Review of minibinder variants against a bacterial DUF2293 domain-containing protein

The target is a DUF2293 domain-containing protein from bacteria.

Target sequence: MHCADLGHLVFLPRGDTALTRRSREESGLSVVVVRFNRRKSRYERQGVLVEEAALARAEARCLADAEARRRRRARDARHRTAQDERFAAAFAAEILRLLPGCPADRARAIAAHASARGSGRVGRSAAGRALSEGAVISAVVAAVRHVDTPYDQLLMSGVSRYEARRRIAPAVESVLLAWQDIGTDVG

Starting binder sequence: GIVVEGVRIRIIPDPETGRVTLRLIAPSGQRIRMILPAPDPVSDEDTASVVRNAPEALDAAEEAARR

In silico complex, binder last:
Amino acid sequence: MHCADLGHLVFLPRGDTALTRRSREESGLSVVVVRFNRRKSRYERQGVLVEEAALARAEARCLADAEARRRRRARDARHRTAQDERFAAAFAAEILRLLPGCPADRARAIAAHASARGSGRVGRSAAGRALSEGAVISAVVAAVRHVDTPYDQLLMSGVSRYEARRRIAPAVESVLLAWQDIGTDVG
Amino acid sequence: GIVVEGVRIRIIPDPETGRVTLRLIAPSGQRIRMILPAPDPVSDEDTASVVRNAPEALDAAEEAARR
């Protein structure tokens, strides 16, 4: 009947729930192994005995599934990276369109920061649609505030956010006006 | 009871479920149970096969517990 084939049982330790489940499904005979824990006064599951061929088939299936999942993750990550790069280039181009006097390296830095903060949702994100002038100018203002004014120093010294923004507002406006004019860099 | 390679083994059938449990006592005194499935009833050949493999299975289980 099935007695001749059962001499090849192997022990599969607990820990891999998927492999254990599949091994038991593949095996004609599967046996649960438990060990007495004297401290807790109870038996604790150690693993299973299954037919060697069943374990081999289950391992092959688990490996194939893991490779498929890994390939899917790698493809999705590459698509997100390419999308982020295209978004950053478009963002930098929009900065330069609105503010032709902005140095190219500053525009790229601002765009890269905005891309790092965007969400990668399925379909176009709000950040993708927000190549609107409002979103772009907001990102530029934030960058200018932190880079071209003493804003961070004011905050660290205990000045309120409202007061710090009020004090540095003329400096931000001066930078934006300079960047709106093409001839500010007489090259 | 049965002794196989220093392991003491008792075969305990459960009359309510038809499930067979092996109670093993290692040379160290460690207690192990091997619980056979309950497709009613488990054959004597299946039980004998598990008994033949019990010492090797016990060694593997103890090695895994040490990790």

Every structure and outcome here is a computed prediction, and none has been measured.

The first variant carries Val50Gln in the binder's helix, where the valine rests against target Val31. The edit is predicted to diminish binding greatly. The variant cannot be placed reliably on the target, so its contacts are unknown. Probably the longer, polar glutamine cannot reproduce the close fit between two nonpolar side chains.

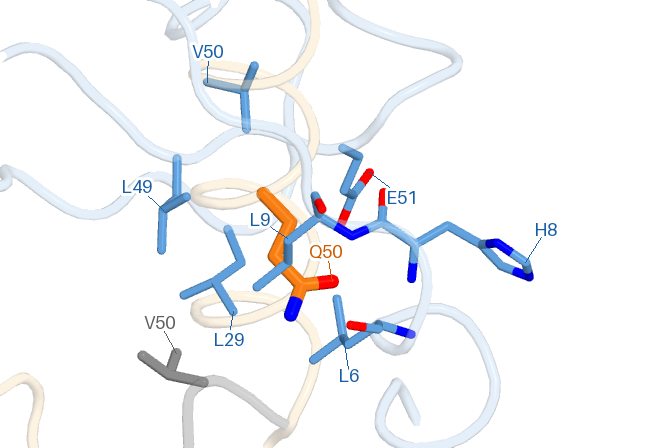
Val50Gln overlaid on the parent's pose, with the old side chain in gray, the new one in orange and target residues, including Leu9, Leu29 and Leu49, in blue. Here and below, any dashes link polar atoms that lie close in one sampled model; a bond that most other predictions lack is treated as absent in the text.

Asp46Gln changes a binder residue one helical turn earlier, which hydrogen-bonds to target His2 and lies against both His2 and Leu29. This variant is predicted to bind better, and it becomes the parent sequence, the design on which further edits are made. The glutamine only grazes target Leu29, while the backbone of binder Gly29 gains a hydrogen bond to target Arg38. The local contacts do not explain the gain, although removing a charge beside a leucine may help.

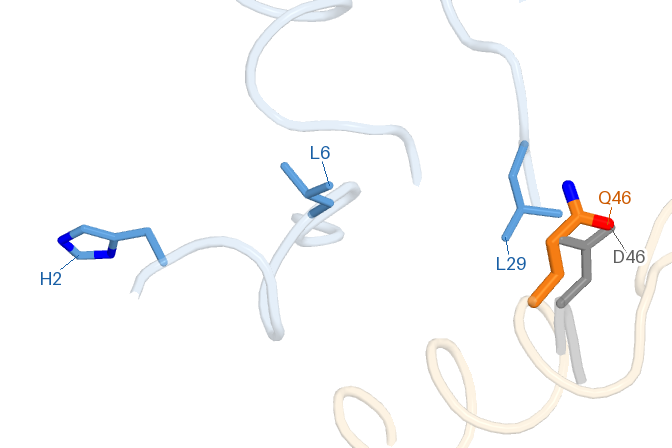
Asp46Gln with target His2, Leu6 and Leu29.

Val50Tyr puts an aromatic ring where the binder's valine meets target Val31. It is predicted to be very harmful, and no dependable bound arrangement emerges. Tyrosine has plenty of nonpolar surface, so the likely problem is too much bulk between the binder's helix and the target's strand.

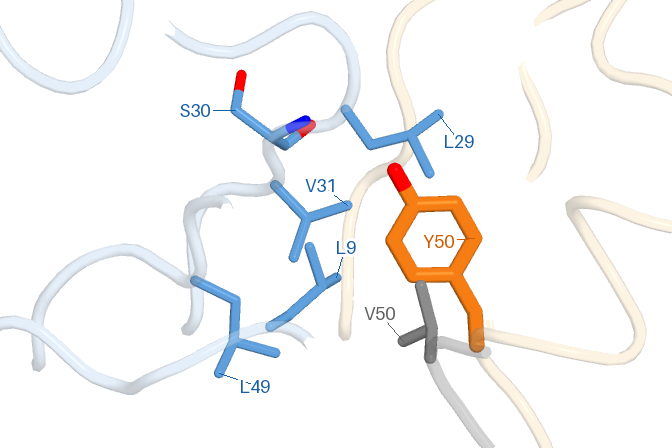
Val50Tyr among target Leu9, Leu29, Ser30, Val31 and Leu49.

Arg33Glu reverses a charge on the binder's fourth strand. The arginine pairs its backbone with that of target Val34, and its side chain lies across Val34 and Tyr43. The variant is predicted to bind worse. Glutamate keeps the backbone pairing and the Tyr43 contact, even adding a hydrogen bond to that tyrosine, but loses the packing with Val34. Elsewhere, binder Glu45 comes close to target Asp5, and binder Gly29 loses its bond to target Arg38. Reduced packing and that repulsion plausibly outweigh the new bond.

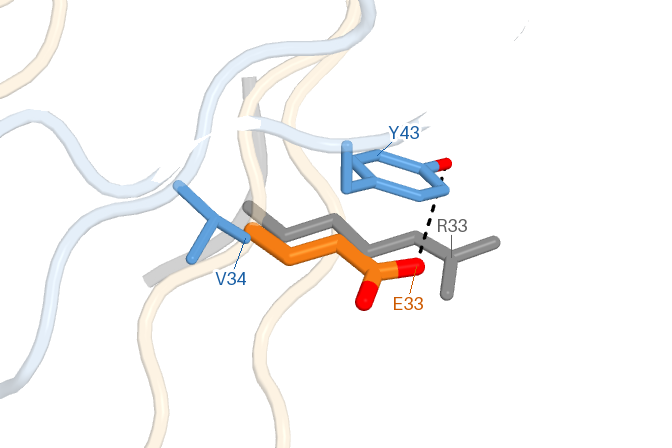
Arg33Glu beside target Val34 and Tyr43.

In the binder's helix, Asn53Phe replaces a small polar residue that touches target Leu9. This is predicted to diminish binding sharply, leaving the binder's placement uncertain. A leucine neighbor might seem to invite a hydrophobic partner, but the rigid phenyl ring probably needs more room than the site offers.

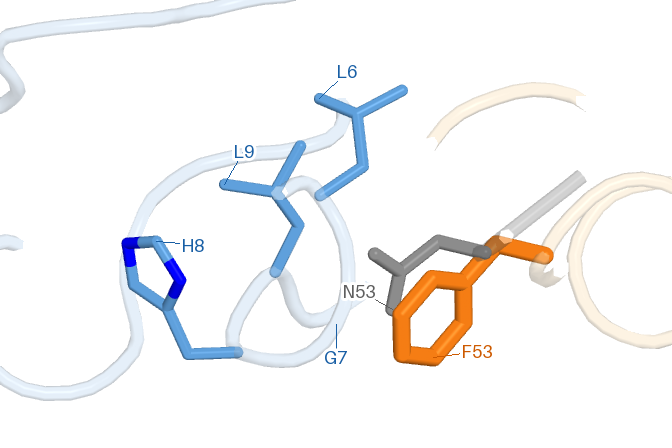
Asn53Phe near target Leu6, Gly7, His8 and Leu9.

Arg31Glu alters a fourth-strand binder residue that both leans on target Phe36 and shares a backbone hydrogen bond with it. The edit is predicted to be harmful. The backbone bond survives, but the glutamate side chain contacts and hydrogen-bonds to target Tyr43 instead. Binder Arg33 also gains a bond to that tyrosine, while binder Gln30 loses its bond to target Arg35. The negative charge may draw the local polar network into a less favorable arrangement.

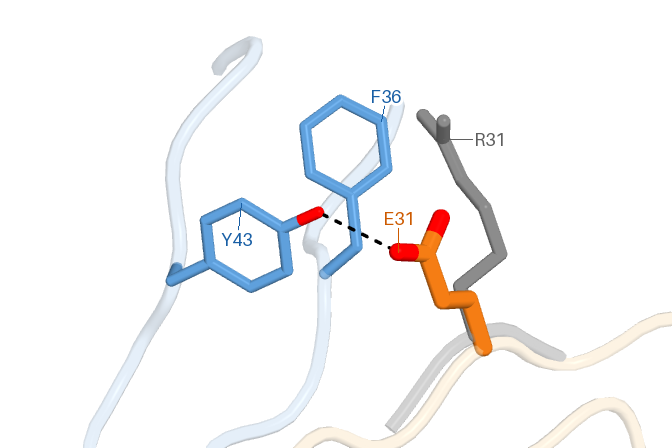
Arg31Glu with target Phe36 and Tyr43.

Val50Ala trims the binder side chain facing target Val31 to a methyl group. The variant is predicted to bind far worse and has no trustworthy position on the target. Alanine presumably leaves a gap. Taken with glutamine and tyrosine, it suggests that this site depends on both the size and the nonpolar character of valine.

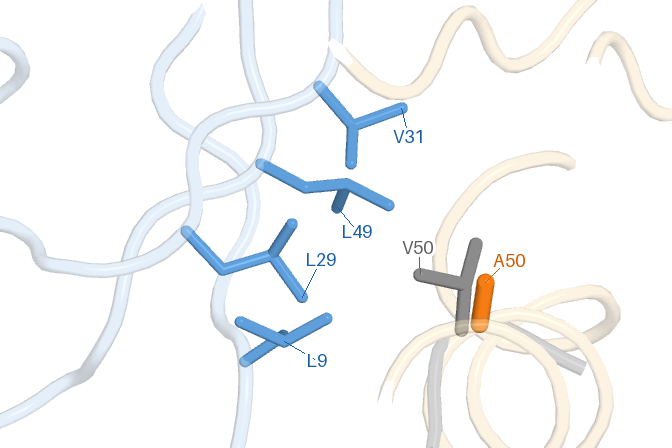
Val50Ala overlaid on the parent's pose, with target Leu9, Leu29, Val31 and Leu49.

Val42Phe enlarges a binder loop residue that just brushes target Leu29. The change is predicted to be strongly harmful, with no well-defined complex to inspect. So faint an original contact does not explain the loss, though the ring might crowd the target or distort the loop leading into the binder's helix.

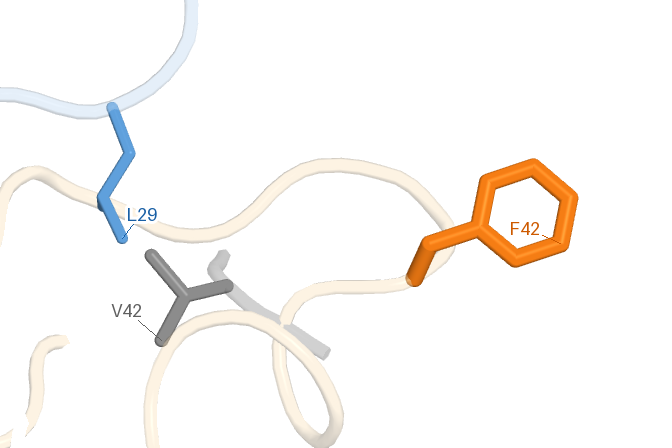
Val42Phe overlaid on the parent's pose, next to target Leu29.

On the binder's fourth strand, Ile32Trp replaces a branched side chain that sits against target Arg35. The edit is predicted to boost binding greatly, and it joins Asp46Gln in the parent sequence. Tryptophan reaches both Val33 and Arg35 of the target. Binder Met34 also gains contact with target Val33, and binder Glu62 forms a salt bridge with target Arg35. In exchange, binder Gly29 loses its bond to target Arg38, and binder Ile35 its packing with target Val34. The broad indole probably covers the valine while supporting the arginine in a position suited to the salt bridge.

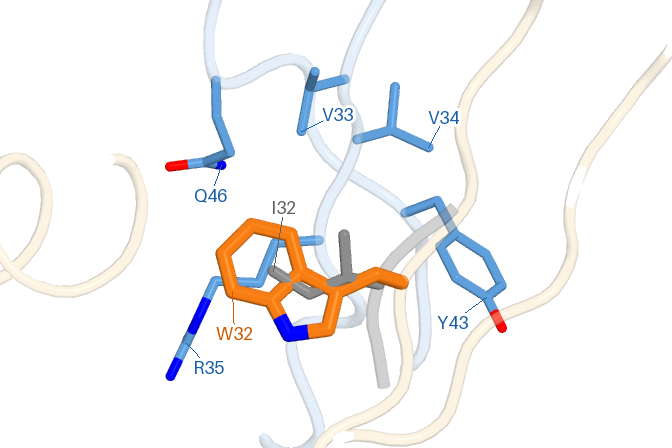
Ile32Trp with target Val33, Val34, Arg35, Tyr43 and Gln46.

Arg31Thr shortens the neighboring binder residue, which in this parent lies against target Phe36 and Tyr43 and pairs with the Phe36 backbone. It is predicted to be harmless, with binding about level, and is not carried forward. Threonine retains only the backbone bond, while binder Val50 settles against target Val31. The arginine's packing thus seems dispensable, which suggests that the earlier glutamate suffers from its charge or the rearrangement around it.

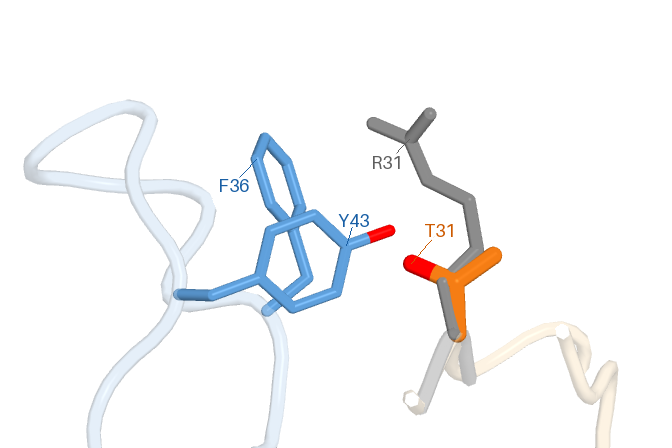
Arg31Thr beside target Phe36 and Tyr43.

Trp32Glu exchanges the binder ring spanning target Val33 and Arg35 for an acidic side chain. This variant is predicted to bind much worse, and its docking is unresolved. Glutamate could in principle pair with the arginine, but that attraction apparently cannot replace a broad packing surface.

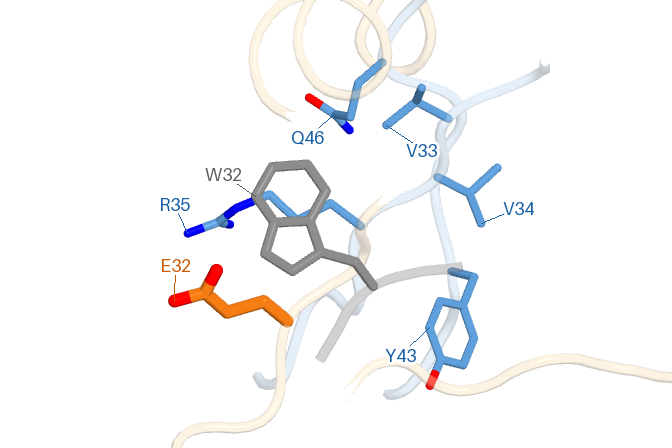
Trp32Glu overlaid on the parent's pose, with target residues including Val33 and Arg35.

Ala57Ile adds bulk where the binder's helix meets target Leu49. It is predicted to diminish binding. Isoleucine still touches that leucine, but binder Met34 loses contact with target Val33 and Leu49, and binder Asn53 with target Leu9. The larger side chain likely acts as a wedge, holding its neighbors away from the target.

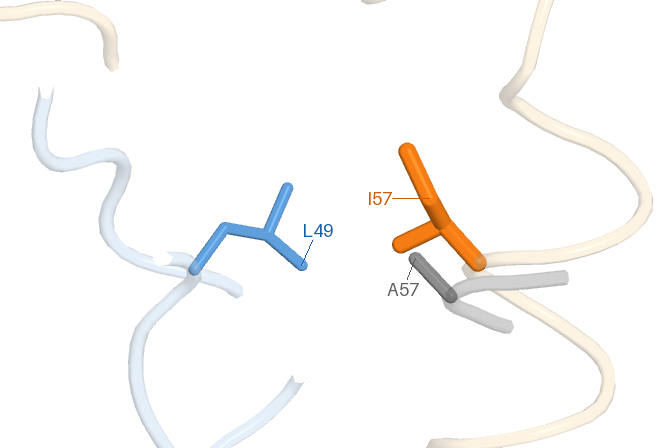
Ala57Ile against target Leu49.

Glu56Asn shortens and neutralizes a binder helix residue that hydrogen-bonds to target His8. The variant is predicted to bind about as well as the parent sequence, which stays unchanged. Asparagine makes no lasting contact with the target. The original bond probably contributes little, as is common for polar contacts that compete with water.

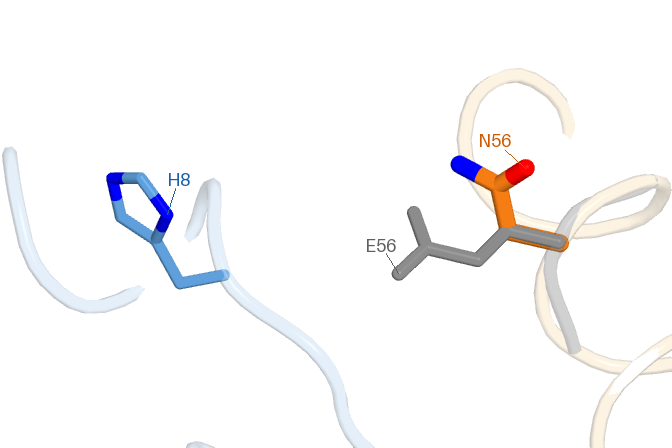
Glu56Asn near target His8.

Further along the binder's helix, Ala61Pro replaces an alanine nestled against target Phe11. The edit is predicted to be severely harmful, and the binder cannot be positioned with any certainty. Proline lacks the backbone amide hydrogen that a helix relies on, so it probably bends or frays the segment facing the phenylalanine.

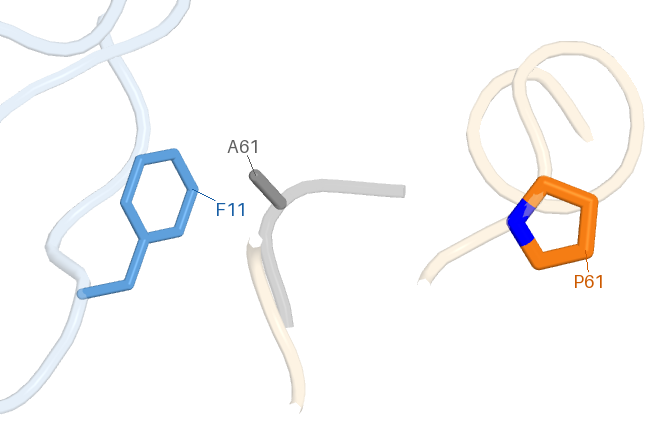
Ala61Pro overlaid on the parent's pose, with target Phe11.

Pro37Ser falls at the end of the binder's fourth strand, where proline makes only glancing contact with target Arg24, Ser30 and Val31. It is predicted to be helpful and enters the parent sequence. The serine forms a backbone hydrogen bond with target Ser30, binder Ile35 gains packing with target Val32, and binder Pro39 meets target Gly28. Contacts from binder Met34, Asn53 and Glu56 to target Val33, Leu9 and His8, respectively, drop away. The benefit likely comes from longer strand pairing once proline is gone, and may owe little to the serine hydroxyl.

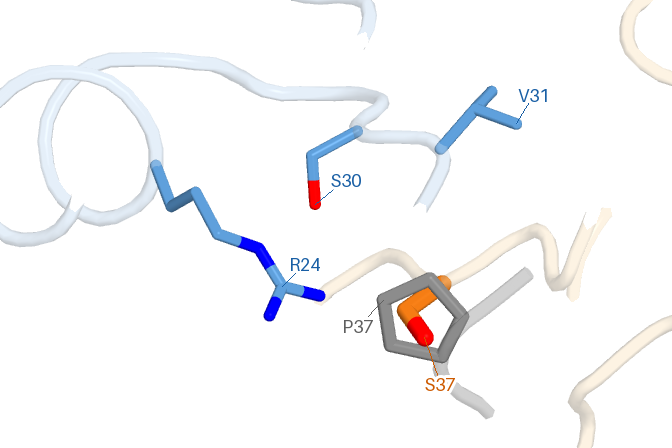
Pro37Ser with target Arg24, Ser30 and Val31.

Trp32Glu is next made in the parent containing Ser37, where the binder's tryptophan still covers target Val33 and Arg35. It is predicted to diminish binding drastically. Here the glutamate can be located, and it scarcely reaches target Arg35. The longer strand pairing seemingly cannot make up for the missing ring.

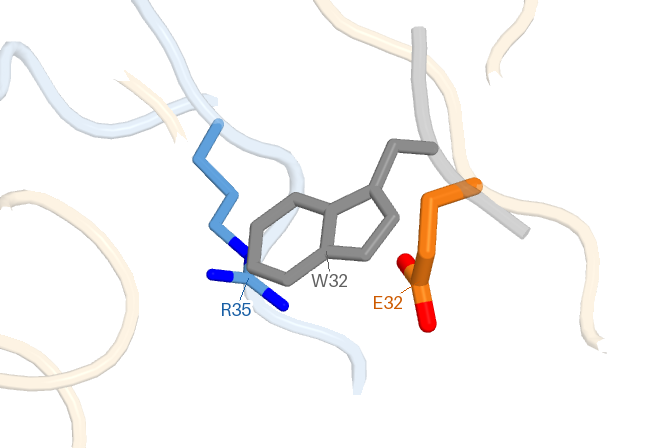
Trp32Glu beside target Arg35, with the parent binder overlaid on the variant's pose.

Gln30Arg adds a positive charge to the binder's fourth strand. The glutamine lies along target Arg35 and hydrogen-bonds to it and to the backbone of target Phe36. The edit is predicted to leave binding essentially unchanged, and glutamine is kept. Arginine loses both hydrogen bonds and brings a like charge near target Arg35, yet stays in contact with it. Packing may matter more here than the polar bonds.

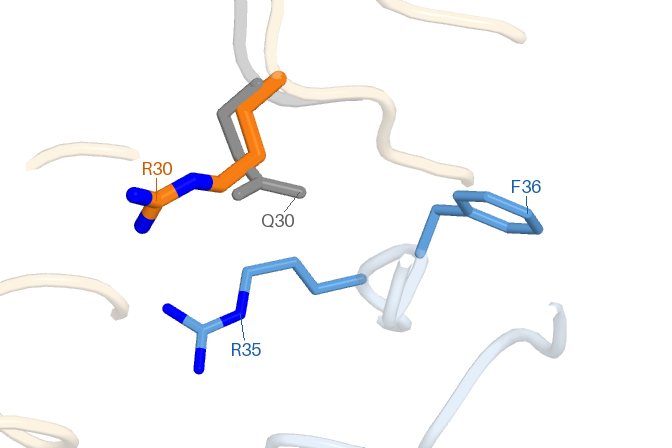
Gln30Arg with target Arg35 and Phe36.

The best design overall combines Asp46Gln, Ile32Trp and Pro37Ser. It is predicted to bind far better than the starting design, and its interface is modelled with confidence.

Final binder sequence: GIVVEGVRIRIIPDPETGRVTLRLIAPSGQRWRMILSAPDPVSDEQTASVVRNAPEALDAAEEAARR

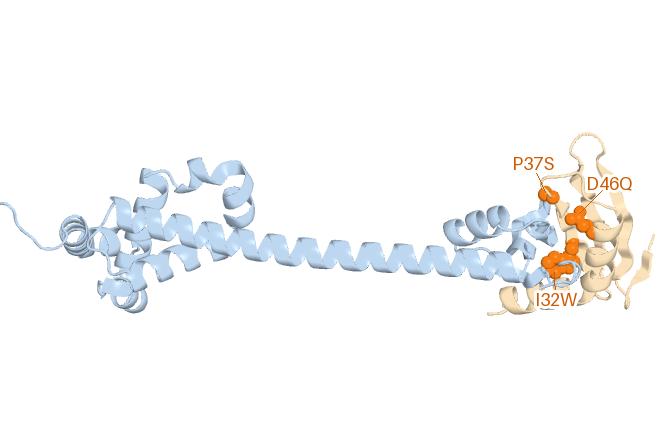
The whole final complex, with the target in pale blue, the binder in pale orange and side chains that differ from the start as orange spheres.

The predictions favor a binder that pairs a strand with the target's, using the backbones of binder positions 31, 33, 35 and 37 against target Phe36, Val34, Val32 and Ser30. On that binder strand, position 32 does best with a large aromatic side chain over target Val33 and Arg35, accompanied by a salt bridge from binder Glu62 to that arginine. Binder position 37 favors serine over proline, probably for its free backbone amide. Glutamate is best avoided at binder positions 31, 32 and 33, despite the target's arginine nearby.

Along the binder's helix, the predictions favor compact side chains: valine at 50 against target Val31, alanine at 57 against target Leu49, and alanine rather than proline at 61 against target Phe11. Binder Ala60 and Ala64 extend this face over target Phe11 and Pro13, though neither is varied. Neutral glutamine is preferred to aspartate at binder position 46, near target Leu6 and Leu29, and bulky rings are disfavored at binder positions 50 and 53 and at loop position 42. Binder positions 30, 31 and 56 offer some freedom, accepting arginine, threonine and asparagine, respectively, with little predicted change in binding.